Mutating an antibody Fv against a CsbD family protein

The target is a CsbD family protein from Nitrospirota, possibly a single domain of it: MNKEQFKGNWNQFKGEVKKKWGKFTDDELTQIEGDYDKFKGRAQELYGDQKEEVNKWTEDWQAKNQPVR

The starting binder is an antibody Fv: VH: QVQLVQSGAEVKKPGASVKVSCKASGYTFTDNAIHWVRQAPGQRLEWMGDINPQYSLTGYNQKFKGRVTITRDTSASTAYMELSSLRSEDTAVYYCARLNTDYFDSWGQGTLVTVSS VL: DIVMTQSPLSLPVTPGEPASISCRSRQSLLQILGYNGLAWYLQKPGQSPQLLIYKASSRASGVPDRFSGSGSGTDFTLKISRVEAEDVGVYYCFQNFQTPWTFGGGTKLEIK

Folding the sequences together gives this model.
């Protein structure tokens, strides 16, 4: 997954993250601003042993919902 | 061993601000989020928000929106919580706590903040 | 916000007897891997909270085996098989399933 594509999709994606992964707050999703390293780091911190599920969901979402193709 | 040491008790007037510090030791400061939890006299514990120290990512309980600011200084291994526009109902003990994924595994000793006219 | 309701509010116990504390959430706390985002903390008089139980039923390191947690979804129970004088304090359930993270109202355990 391209970091620029991830950043480009961020506004649509962050809304879906909050719905699916309730440990994220709206405040921090706004602060992440599509920085993939920040997003992954926070996901590991919040979800620990579930981090692979967050990553898989993210990859699946990005593959299905790329509005800037 | 993990330790979280907080700044001392404070007495404030309504409308003022307070900034409580939480100095961490015994682990790599950027590895874990620091959370802030308060407890008014005779009341339940109340989650205020947190900071991811590596990226300075903050999250807040909407109840405190616009009044709470959580920051950190990585060179000092210290997190801070600032609460502004203080009211008498903000009188509480304020705790910092280290998150270990599913639970708070280490707590500061607490900082009493008294807001009185 | 996920409302967490504890009962009883006060629990006087004779030393050596069992105790049971209930916690109910208004929403399921069951996470993807089948774990519940539910913990139990004890706050002894004049002290910071300390972890007893996480993931509804896992005992934290150093916690005596007389403490046990059970339940899933919305209904959770903390049991103390034989209460000791050092167990006095306020017990809180806590959810970390979704933000804002919330605590129960507390159950004050007292020796009678």
């Amino acid at each position: 997954m391209n970091k620029e594509q991830f950043k480009g999709n961020w506004n649509q994606f962050k809304g879906e993250v909050k719905k699916k992964w309730g440990k994220f707050t709206d405040d921090e999703l706004t602060q992440i601003e599509g920085d993939y390293d920040k997003f992954k780091g926070r996901a590991q911190e919040l979800y620990g042993d579930q981090k692979e599920e967050v990553n898989k969901w993210t990859e699946d979402w990005q593959a299905k919902n790329q509005p800037v193709r | 061993q993990v330790q979280l040491v907080q700044s001392g008790a404070e007495v404030k007037k309504p409308g003022a601000s307070v900034k409580v510090s939480c100095k961490a030791s015994g682990y790599t400061f950027t590895d874990n989020a620091i959370h802030w939890v308060r407890q008014a006299p005779g009341q339940r514990l109340e989650w205020m928000g947190d900071i991811n120290p590596q990226y300075s990512l903050t999250g807040y309980n909407q109840k405190f929106k616009g009044r709470v600011t959580i920051t950190r200084d990585t060179s000092a291994s210290t997190a801070y919580m600032e609460l502004s526009s203080l009211r008498s109902e903000d009188t509480a003990v304020y705790y910092c706590a280290r998150l270990n994924t599913d639970y708070f595994d280490s707590w500061g000793q607490g900082t009493l903040v008294t807001v009185s006219s | 916000d996920i409302v967490m309701t504890q009962s009883p509010l006060s629990l006087p116990v004779t030393p050596g007897e069992p105790a049971s504390i209930s916690c109910r959430s208004r929403q399921s706390l069951l996470q993807i891997l089948g774990y519940n985002g539910l913990a139990w903390y004890l706050q002894k008089p004049g002290q910071s909270p300390q972890l007893l139980i996480y993931k509804a039923s896992s005992r934290a390191s150093g916690v005596p085996d007389r403490f046990s947690g059970s339940g899933s979804g919305t209904d959770f129970t903390l049991k103390i098989s034989r209460v000791e004088a050092e167990d006095v304090g306020v017990y809180y359930c806590f959810q970390n399933f979704q933000t804002p993270w919330t605590f129960g109202g507390g159950t004050k355990l007292e020796i009678k």

Residues are numbered sequentially along each chain, not by an antibody scheme. All structures and binding effects described here are computed, and none has been measured at the bench.

The site is mostly helical and rich in charge. A target loop from Trp21 to Thr25 leads into a helical stretch bearing Asp27, Glu28 and Gln31, and further along lie Lys38, Arg42, Glu45 and Gln50. At the start, heavy-chain Asp50 forms a salt bridge with target Arg42, and heavy-chain Asn52 hydrogen-bonds to target Glu45. Light-chain CDR-L3 lies along the target loop, while CDR-L1 reaches target Trp21, Gln50 and Glu53. Each mutant is compared with its parent, the best design up to that point.

1. Heavy-chain N52S/light-chain N96L is predicted to bind far more tightly than the starting design. In CDR-H2, Ser52 keeps the hydrogen bond that asparagine makes to target Glu45, but rests against target Arg42 instead. Position 96 of CDR-L3 only grazes target Lys23 with either residue. Elsewhere, heavy-chain Thr101 gains a backbone hydrogen bond to target Lys23 and light-chain Tyr35 bonds to target Asp49, while heavy-chain Ala33, Leu57 and Thr58 give up some contact. The interface seems to resettle, though neither mutation can be credited alone. This mutant becomes the parent.

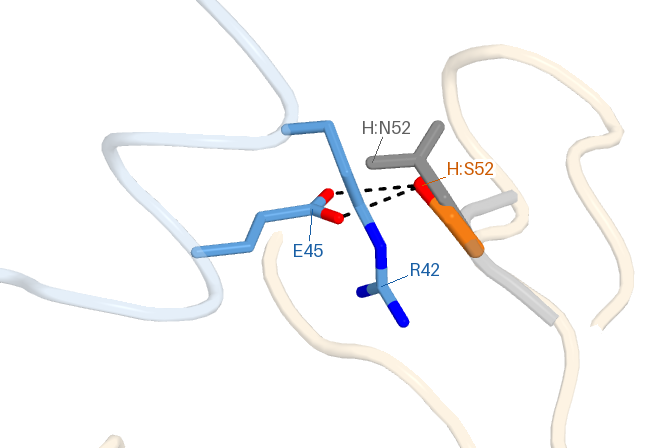
Heavy-chain N52S with target Arg42 and Glu45, showing the old side chain in gray, the new one in orange and target residues in blue. Here and below, any dashes link polar atoms that lie close in one sampled model; the text goes by what most predictions agree on, which may be fewer bonds.

2. Light-chain T99E is strongly disfavored by the calculation. Thr99 in CDR-L3 hydrogen-bonds to target Lys18 and the backbone of Gly22 and Phe24, and nestles against target Lys23 and Thr25. With glutamate, the complex cannot be modelled reliably. A long, charged side chain probably cannot replace a short hydroxyl-bearing one so close to the target backbone.

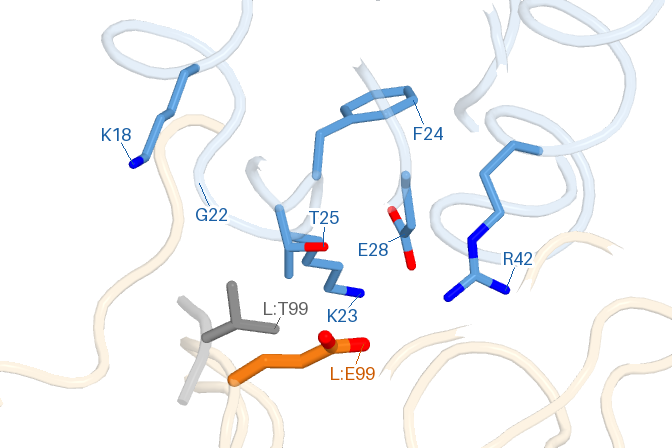
Light-chain T99E with target Lys18, Gly22 to Thr25, Glu28 and Arg42.

3. Heavy-chain Y55Q/light-chain Q31W underperforms in silico. The heavy-chain Tyr55 ring lies over target Lys38 and Gly41; glutamine stays against Lys38 and bonds to its backbone, but leaves Gly41. Light-chain Trp31 trades a hydrogen bond to target Gln50 for packing against target Lys23, Tyr47 and Gln50. Target Glu45 loses its bond to heavy-chain Ser52 and meets heavy-chain Pro53 and Gln54. Losing the ring may be the cost, but either mutation could be responsible.

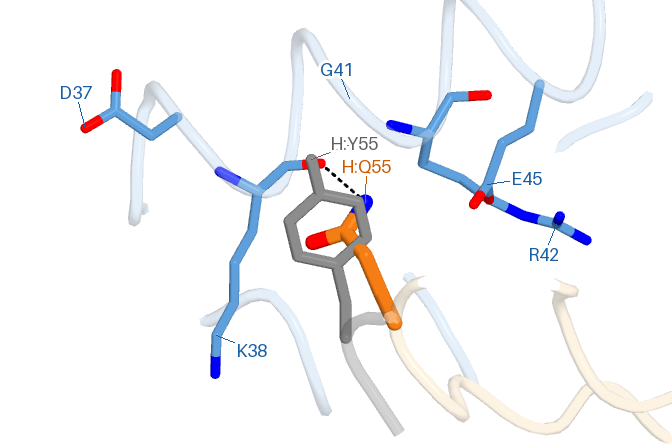
Heavy-chain Y55Q with target Asp37, Lys38, Gly41, Arg42 and Glu45.

4. With heavy-chain G59D, predicted binding is sharply reduced. This CDR-H2 glycine only brushes target Thr25 and Asp27. Aspartate gains a hydrogen bond to Thr25, but brings its negative charge close to target Asp27 and Glu28, and the repulsion probably outweighs the bond. Contacts also shift further away, with light-chain Tyr35 letting go of target Asp49 and Gln50.

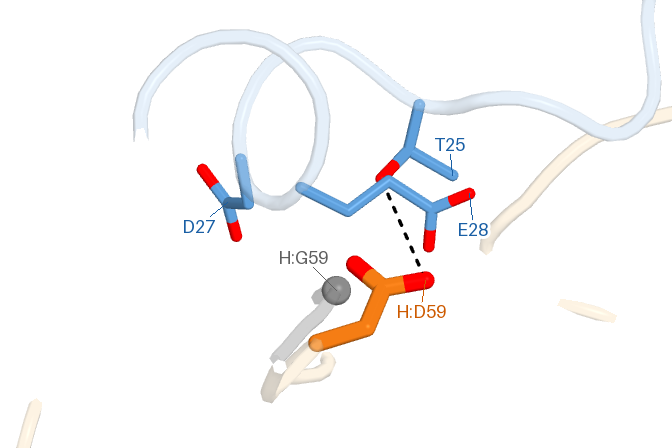
Heavy-chain G59D with target Thr25, Asp27 and Glu28.

5. Heavy-chain T58I leaves predicted binding essentially unchanged. Threonine bonds to target Gln31 through both its backbone and its side chain, whereas isoleucine keeps only the backbone bond. The hydroxyl therefore appears dispensable, but with nothing gained the parent stays.

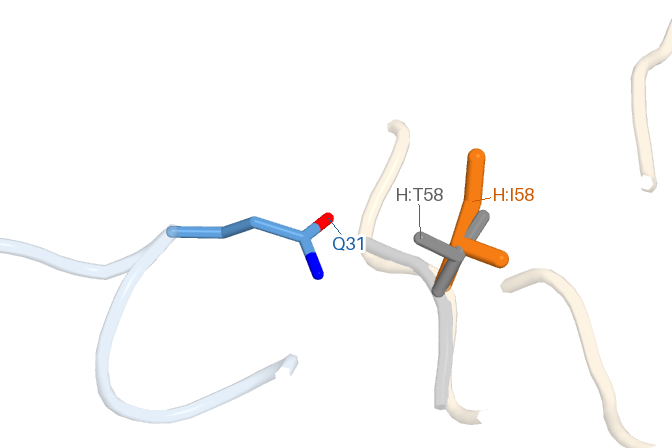
Heavy-chain T58I with target Gln31.

6. Heavy-chain A33S is predicted to strengthen binding. Alanine in CDR-H1 scarcely reaches target Arg42, while serine hydrogen-bonds to it. A hydroxyl gives the arginine an acceptor with little added bulk, which plausibly explains the gain even though light-chain Tyr35 loses its bond to target Asp49. The mutation is carried forward.

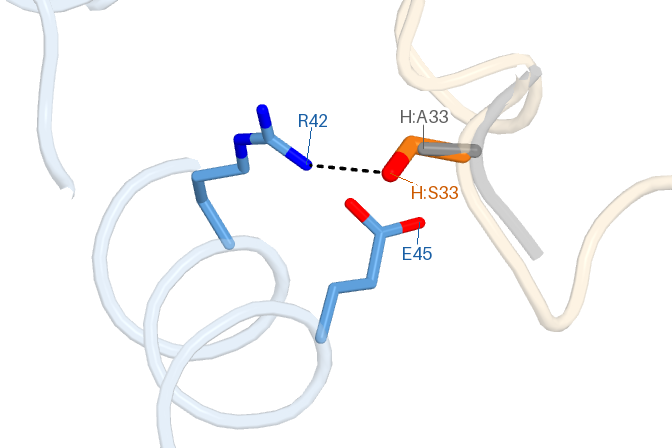
Heavy-chain A33S with target Arg42 and Glu45.

7. Heavy-chain S33R is predicted to bind much more weakly than the new parent. Arginine lies against target Arg42, Glu45 and Leu46 and bonds to the Glu45 backbone, but it replaces a hydrogen bond to Arg42 with a like charge beside it. Heavy-chain Ser52 also loses its contact with Arg42. As in mutant 4, added contacts seem unable to pay for repulsion.

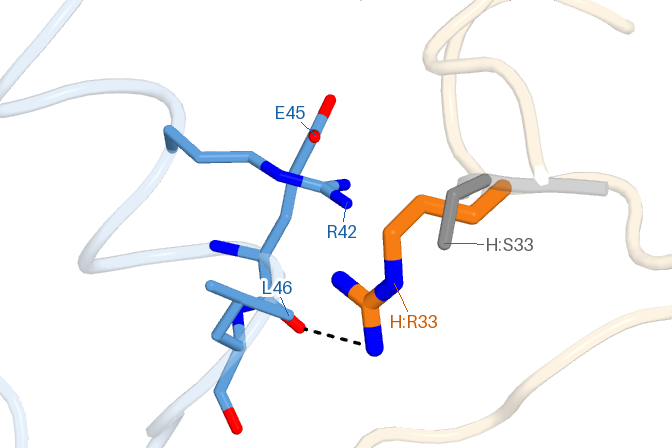
Heavy-chain S33R with target Arg42, Glu45 and Leu46.

8. Light-chain I32P is neither favored nor disfavored by the calculation. Proline in CDR-L1 sits against target Lys20 and Trp21 just as isoleucine does, and light-chain Leu33 picks up target Tyr47. Either nonpolar side chain seems to serve this patch, and the parent keeps isoleucine.

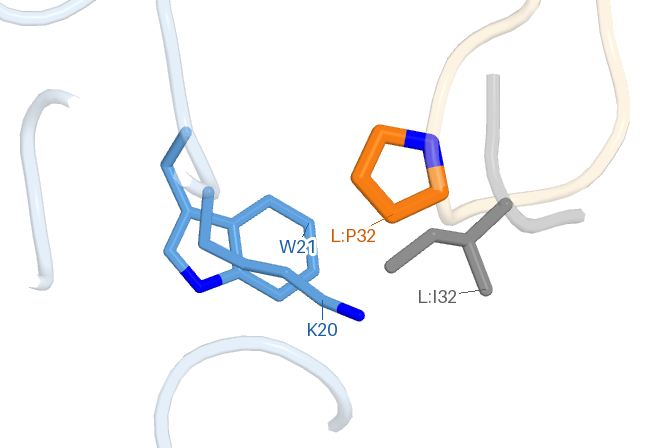
Light-chain I32P with target Lys20 and Trp21.

9. Heavy-chain N32R performs about as well as the parent in silico. At this CDR-H1 position, both residues have only marginal contact with target Glu45. The opposite charges form no salt bridge, which may be why nothing is gained, and the mutation is dropped.

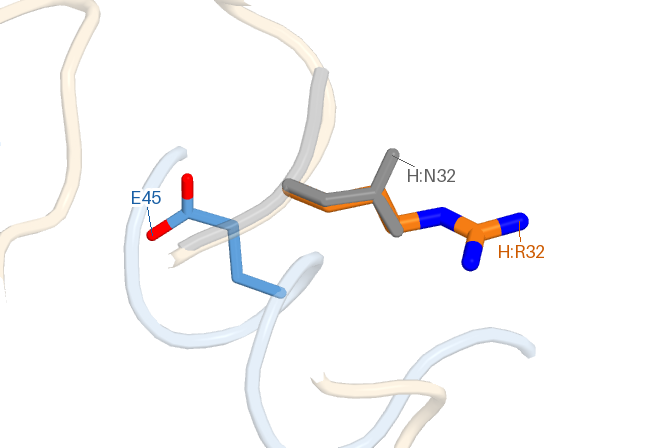
Heavy-chain N32R with target Glu45.

10. For heavy-chain S52K, predicted binding is about the same. Lysine turns serine's hydrogen bond with target Glu45 into a salt bridge, and heavy-chain Ser33 and Leu99 also engage Glu45. In exchange, heavy-chain positions 52 and 57 lose their packing against target Arg42, and heavy-chain Thr101 leaves target Leu46. Gains and losses apparently cancel, so serine stays.

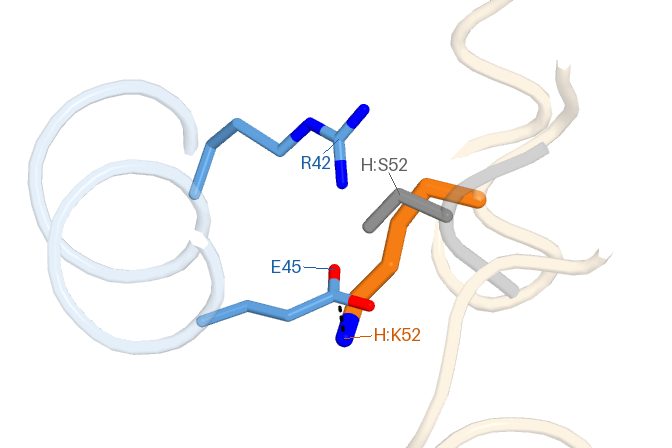
Heavy-chain S52K with target Arg42 and Glu45.

11. Heavy-chain S56D outperforms the parent in silico. Serine and aspartate alike sit at the fringe of the interface in CDR-H2, hardly reaching target Gln31, and the contacts do not explain the improvement. The mutant becomes the parent.

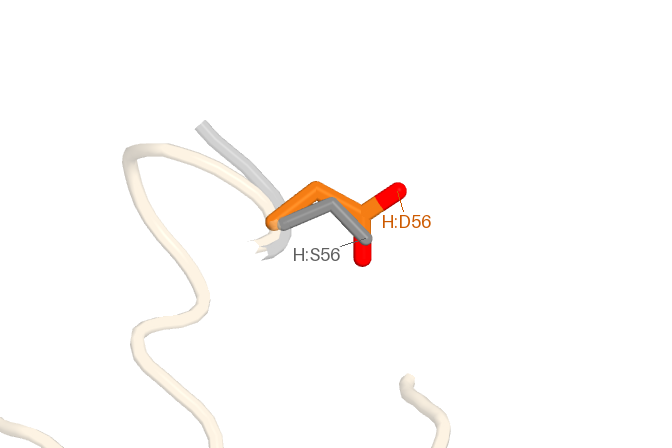
Heavy-chain S56D, with no target residue near enough to be drawn.

12. Heavy-chain Y55E is predicted to weaken binding. In the current parent, tyrosine spans target Lys38, Gly41 and Glu45, whereas glutamate reaches only Lys38 and Gly41 and makes no salt bridge with the lysine. Light-chain Leu33 gains target Trp21, but a backbone bond between heavy-chain Thr58 and target Glu28, present again in this parent, is lost. Glycine leaves a flat patch on a helix, which a ring probably covers better than a flexible polar side chain.

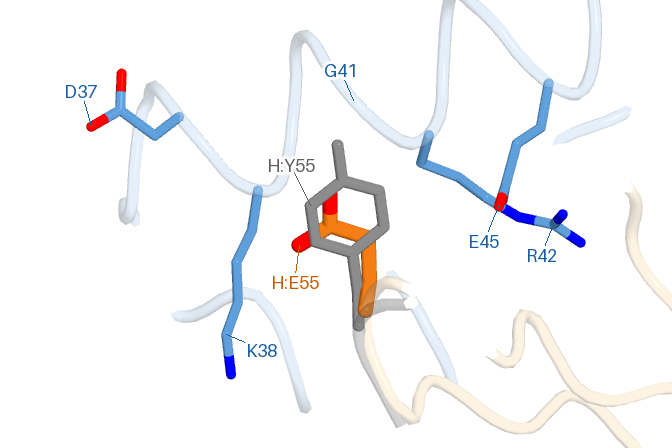
Heavy-chain Y55E with target Asp37, Lys38, Gly41, Arg42 and Glu45.

13. Heavy-chain Y55F makes no appreciable difference to predicted binding. Phenylalanine covers the same target residues, Lys38, Gly41 and Glu45. Read alongside the glutamine and glutamate mutants, this suggests that the ring matters and its hydroxyl adds little. The parent retains tyrosine.

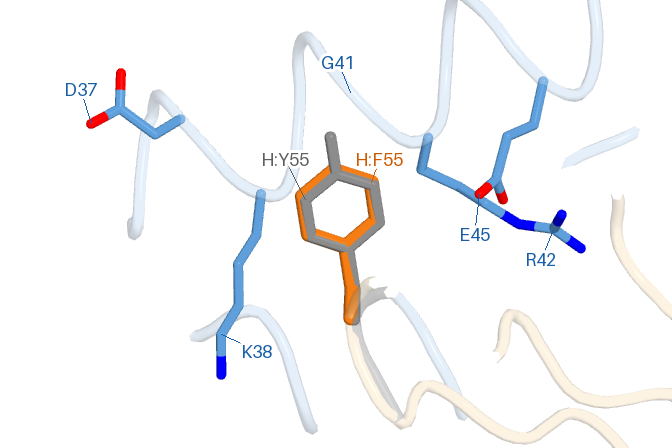
Heavy-chain Y55F with target Asp37, Lys38, Gly41, Arg42 and Glu45.

14. Light-chain I32P/L33V is predicted to bind about as tightly as the parent. Proline again preserves the contact with target Lys20 and Trp21. Valine keeps leucine's contacts with target Gln50 and Glu53 and adds Trp21. This part of CDR-L1 seems tolerant of changes in nonpolar shape, and neither mutation is adopted.

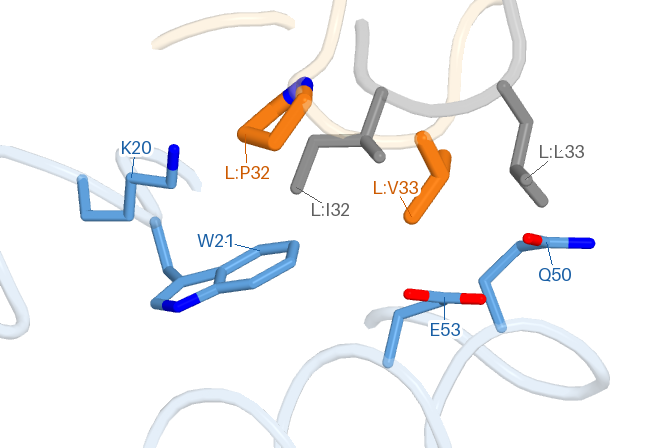
Light-chain I32P/L33V with target Lys20, Trp21, Gln50 and Glu53.

15. Heavy-chain L57F/light-chain T99I underperforms by a wide margin in silico. In the parent, heavy-chain Leu57 fits against target Gln31, Ile32 and Arg42, and light-chain Thr99 bonds to the target loop. The mutant yields no dependable arrangement from which to read new contacts. Isoleucine lacks threonine's hydroxyl, and phenylalanine may crowd the leucine site, but the two effects cannot be separated.

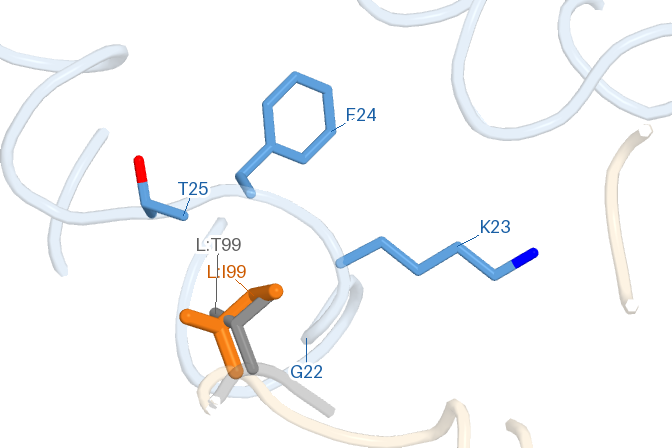
Light-chain T99I with target Gly22, Lys23, Phe24 and Thr25.

16. With light-chain L33V/F97T, predicted binding holds steady. Valine again adds target Trp21 to the contacts with Gln50 and Glu53. Position 97 of CDR-L3 only skims target Gly22 and Lys23 as either phenylalanine or threonine, so that ring seems to contribute little to the interface. The parent stands.

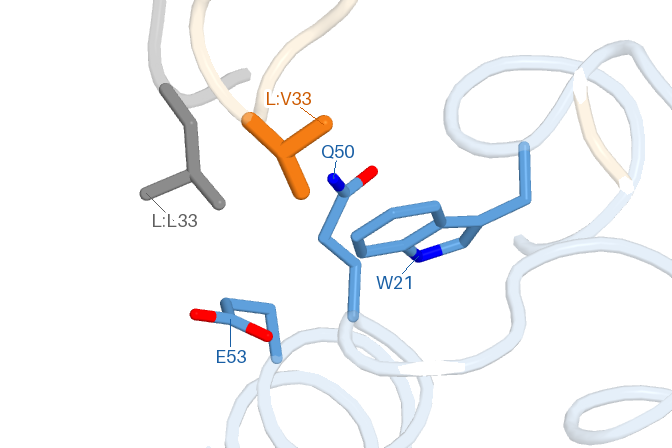
Light-chain L33V with target Trp21, Gln50 and Glu53.

17. Light-chain I32P, now made alone on the parent carrying heavy-chain Asp56, again comes out level in the calculation. Contact with target Lys20 and Trp21 persists, and light-chain Leu33 also meets Trp21. The tolerance seen in mutant 8 thus holds in this background, and isoleucine remains.

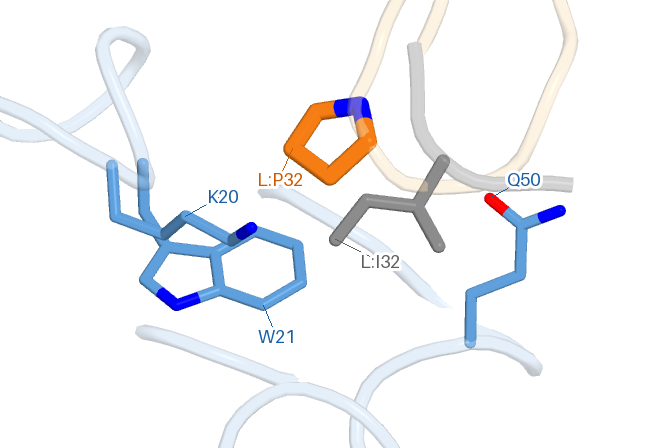
Light-chain I32P with target Lys20, Trp21 and Gln50.

18. Light-chain T99G is disfavored by the calculation. Glycine keeps the backbone-to-backbone bond with target Gly22, but loses the side-chain bonds to the backbone of target Gly22 and Phe24, along with the packing against Lys23 and Thr25. The bond between heavy-chain Thr58 and target Glu28 goes too. The penalty is smaller than with glutamate, perhaps because glycine removes useful contacts without forcing in bulk or charge.

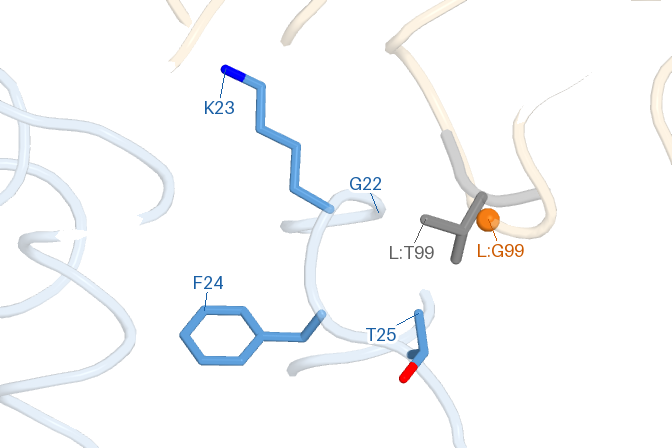
Light-chain T99G with target Gly22, Lys23, Phe24 and Thr25.

The best design overall is mutant 11, which carries heavy-chain A33S/N52S/S56D and light-chain N96L. It is predicted to bind far more tightly than the starting design, although confidence in its modelled interface is only moderate.

Its sequence is: VH: QVQLVQSGAEVKKPGASVKVSCKASGYTFTDNSIHWVRQAPGQRLEWMGDISPQYDLTGYNQKFKGRVTITRDTSASTAYMELSSLRSEDTAVYYCARLNTDYFDSWGQGTLVTVSS VL: DIVMTQSPLSLPVTPGEPASISCRSRQSLLQILGYNGLAWYLQKPGQSPQLLIYKASSRASGVPDRFSGSGSGTDFTLKISRVEAEDVGVYYCFQLFQTPWTFGGGTKLEIK

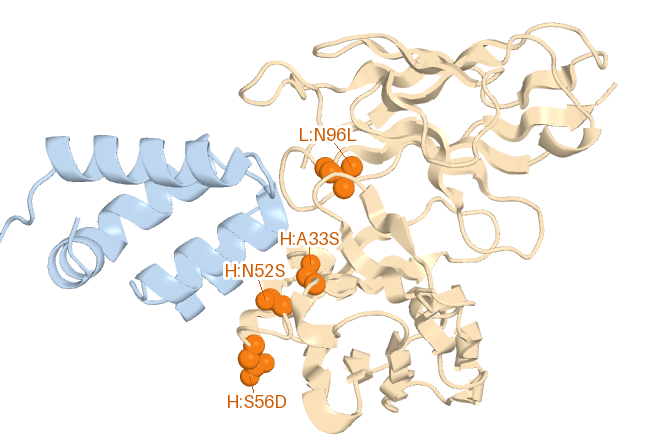
The whole final complex, with the target in pale blue, the binder in pale orange and the side chains that differ from the start as orange spheres.

Against this target, the predictions favor well-placed polar groups at two spots. One is the target loop from Gly22 to Thr25, where light-chain position 99 does best as threonine, bonding to the exposed backbone. The other is target Arg42 and Glu45, met by heavy-chain Ser33 and Ser52, with lysine an even trade at 52. Beside them, the predictions favor an aromatic ring at heavy-chain 55, over target Gly41. Heavy-chain Asp56 is favored for no evident structural reason, and light-chain Leu96 is supported only in company with heavy-chain Ser52. The final model also has salt bridges from heavy-chain Asp50 to target Arg42 and from heavy-chain Asp102 to target Lys23, though no mutant tests them.

Light-chain 32 and 33 accept the other nonpolar residues tried, and light-chain 97 and heavy-chain 32 and 58 also tolerate change without predicted gain. The calculations argue against an acid at heavy-chain 59 near target Asp27 and Glu28, an arginine at heavy-chain 33 beside target Arg42, a flexible polar residue in place of the heavy-chain 55 ring, and giving up light-chain Thr99.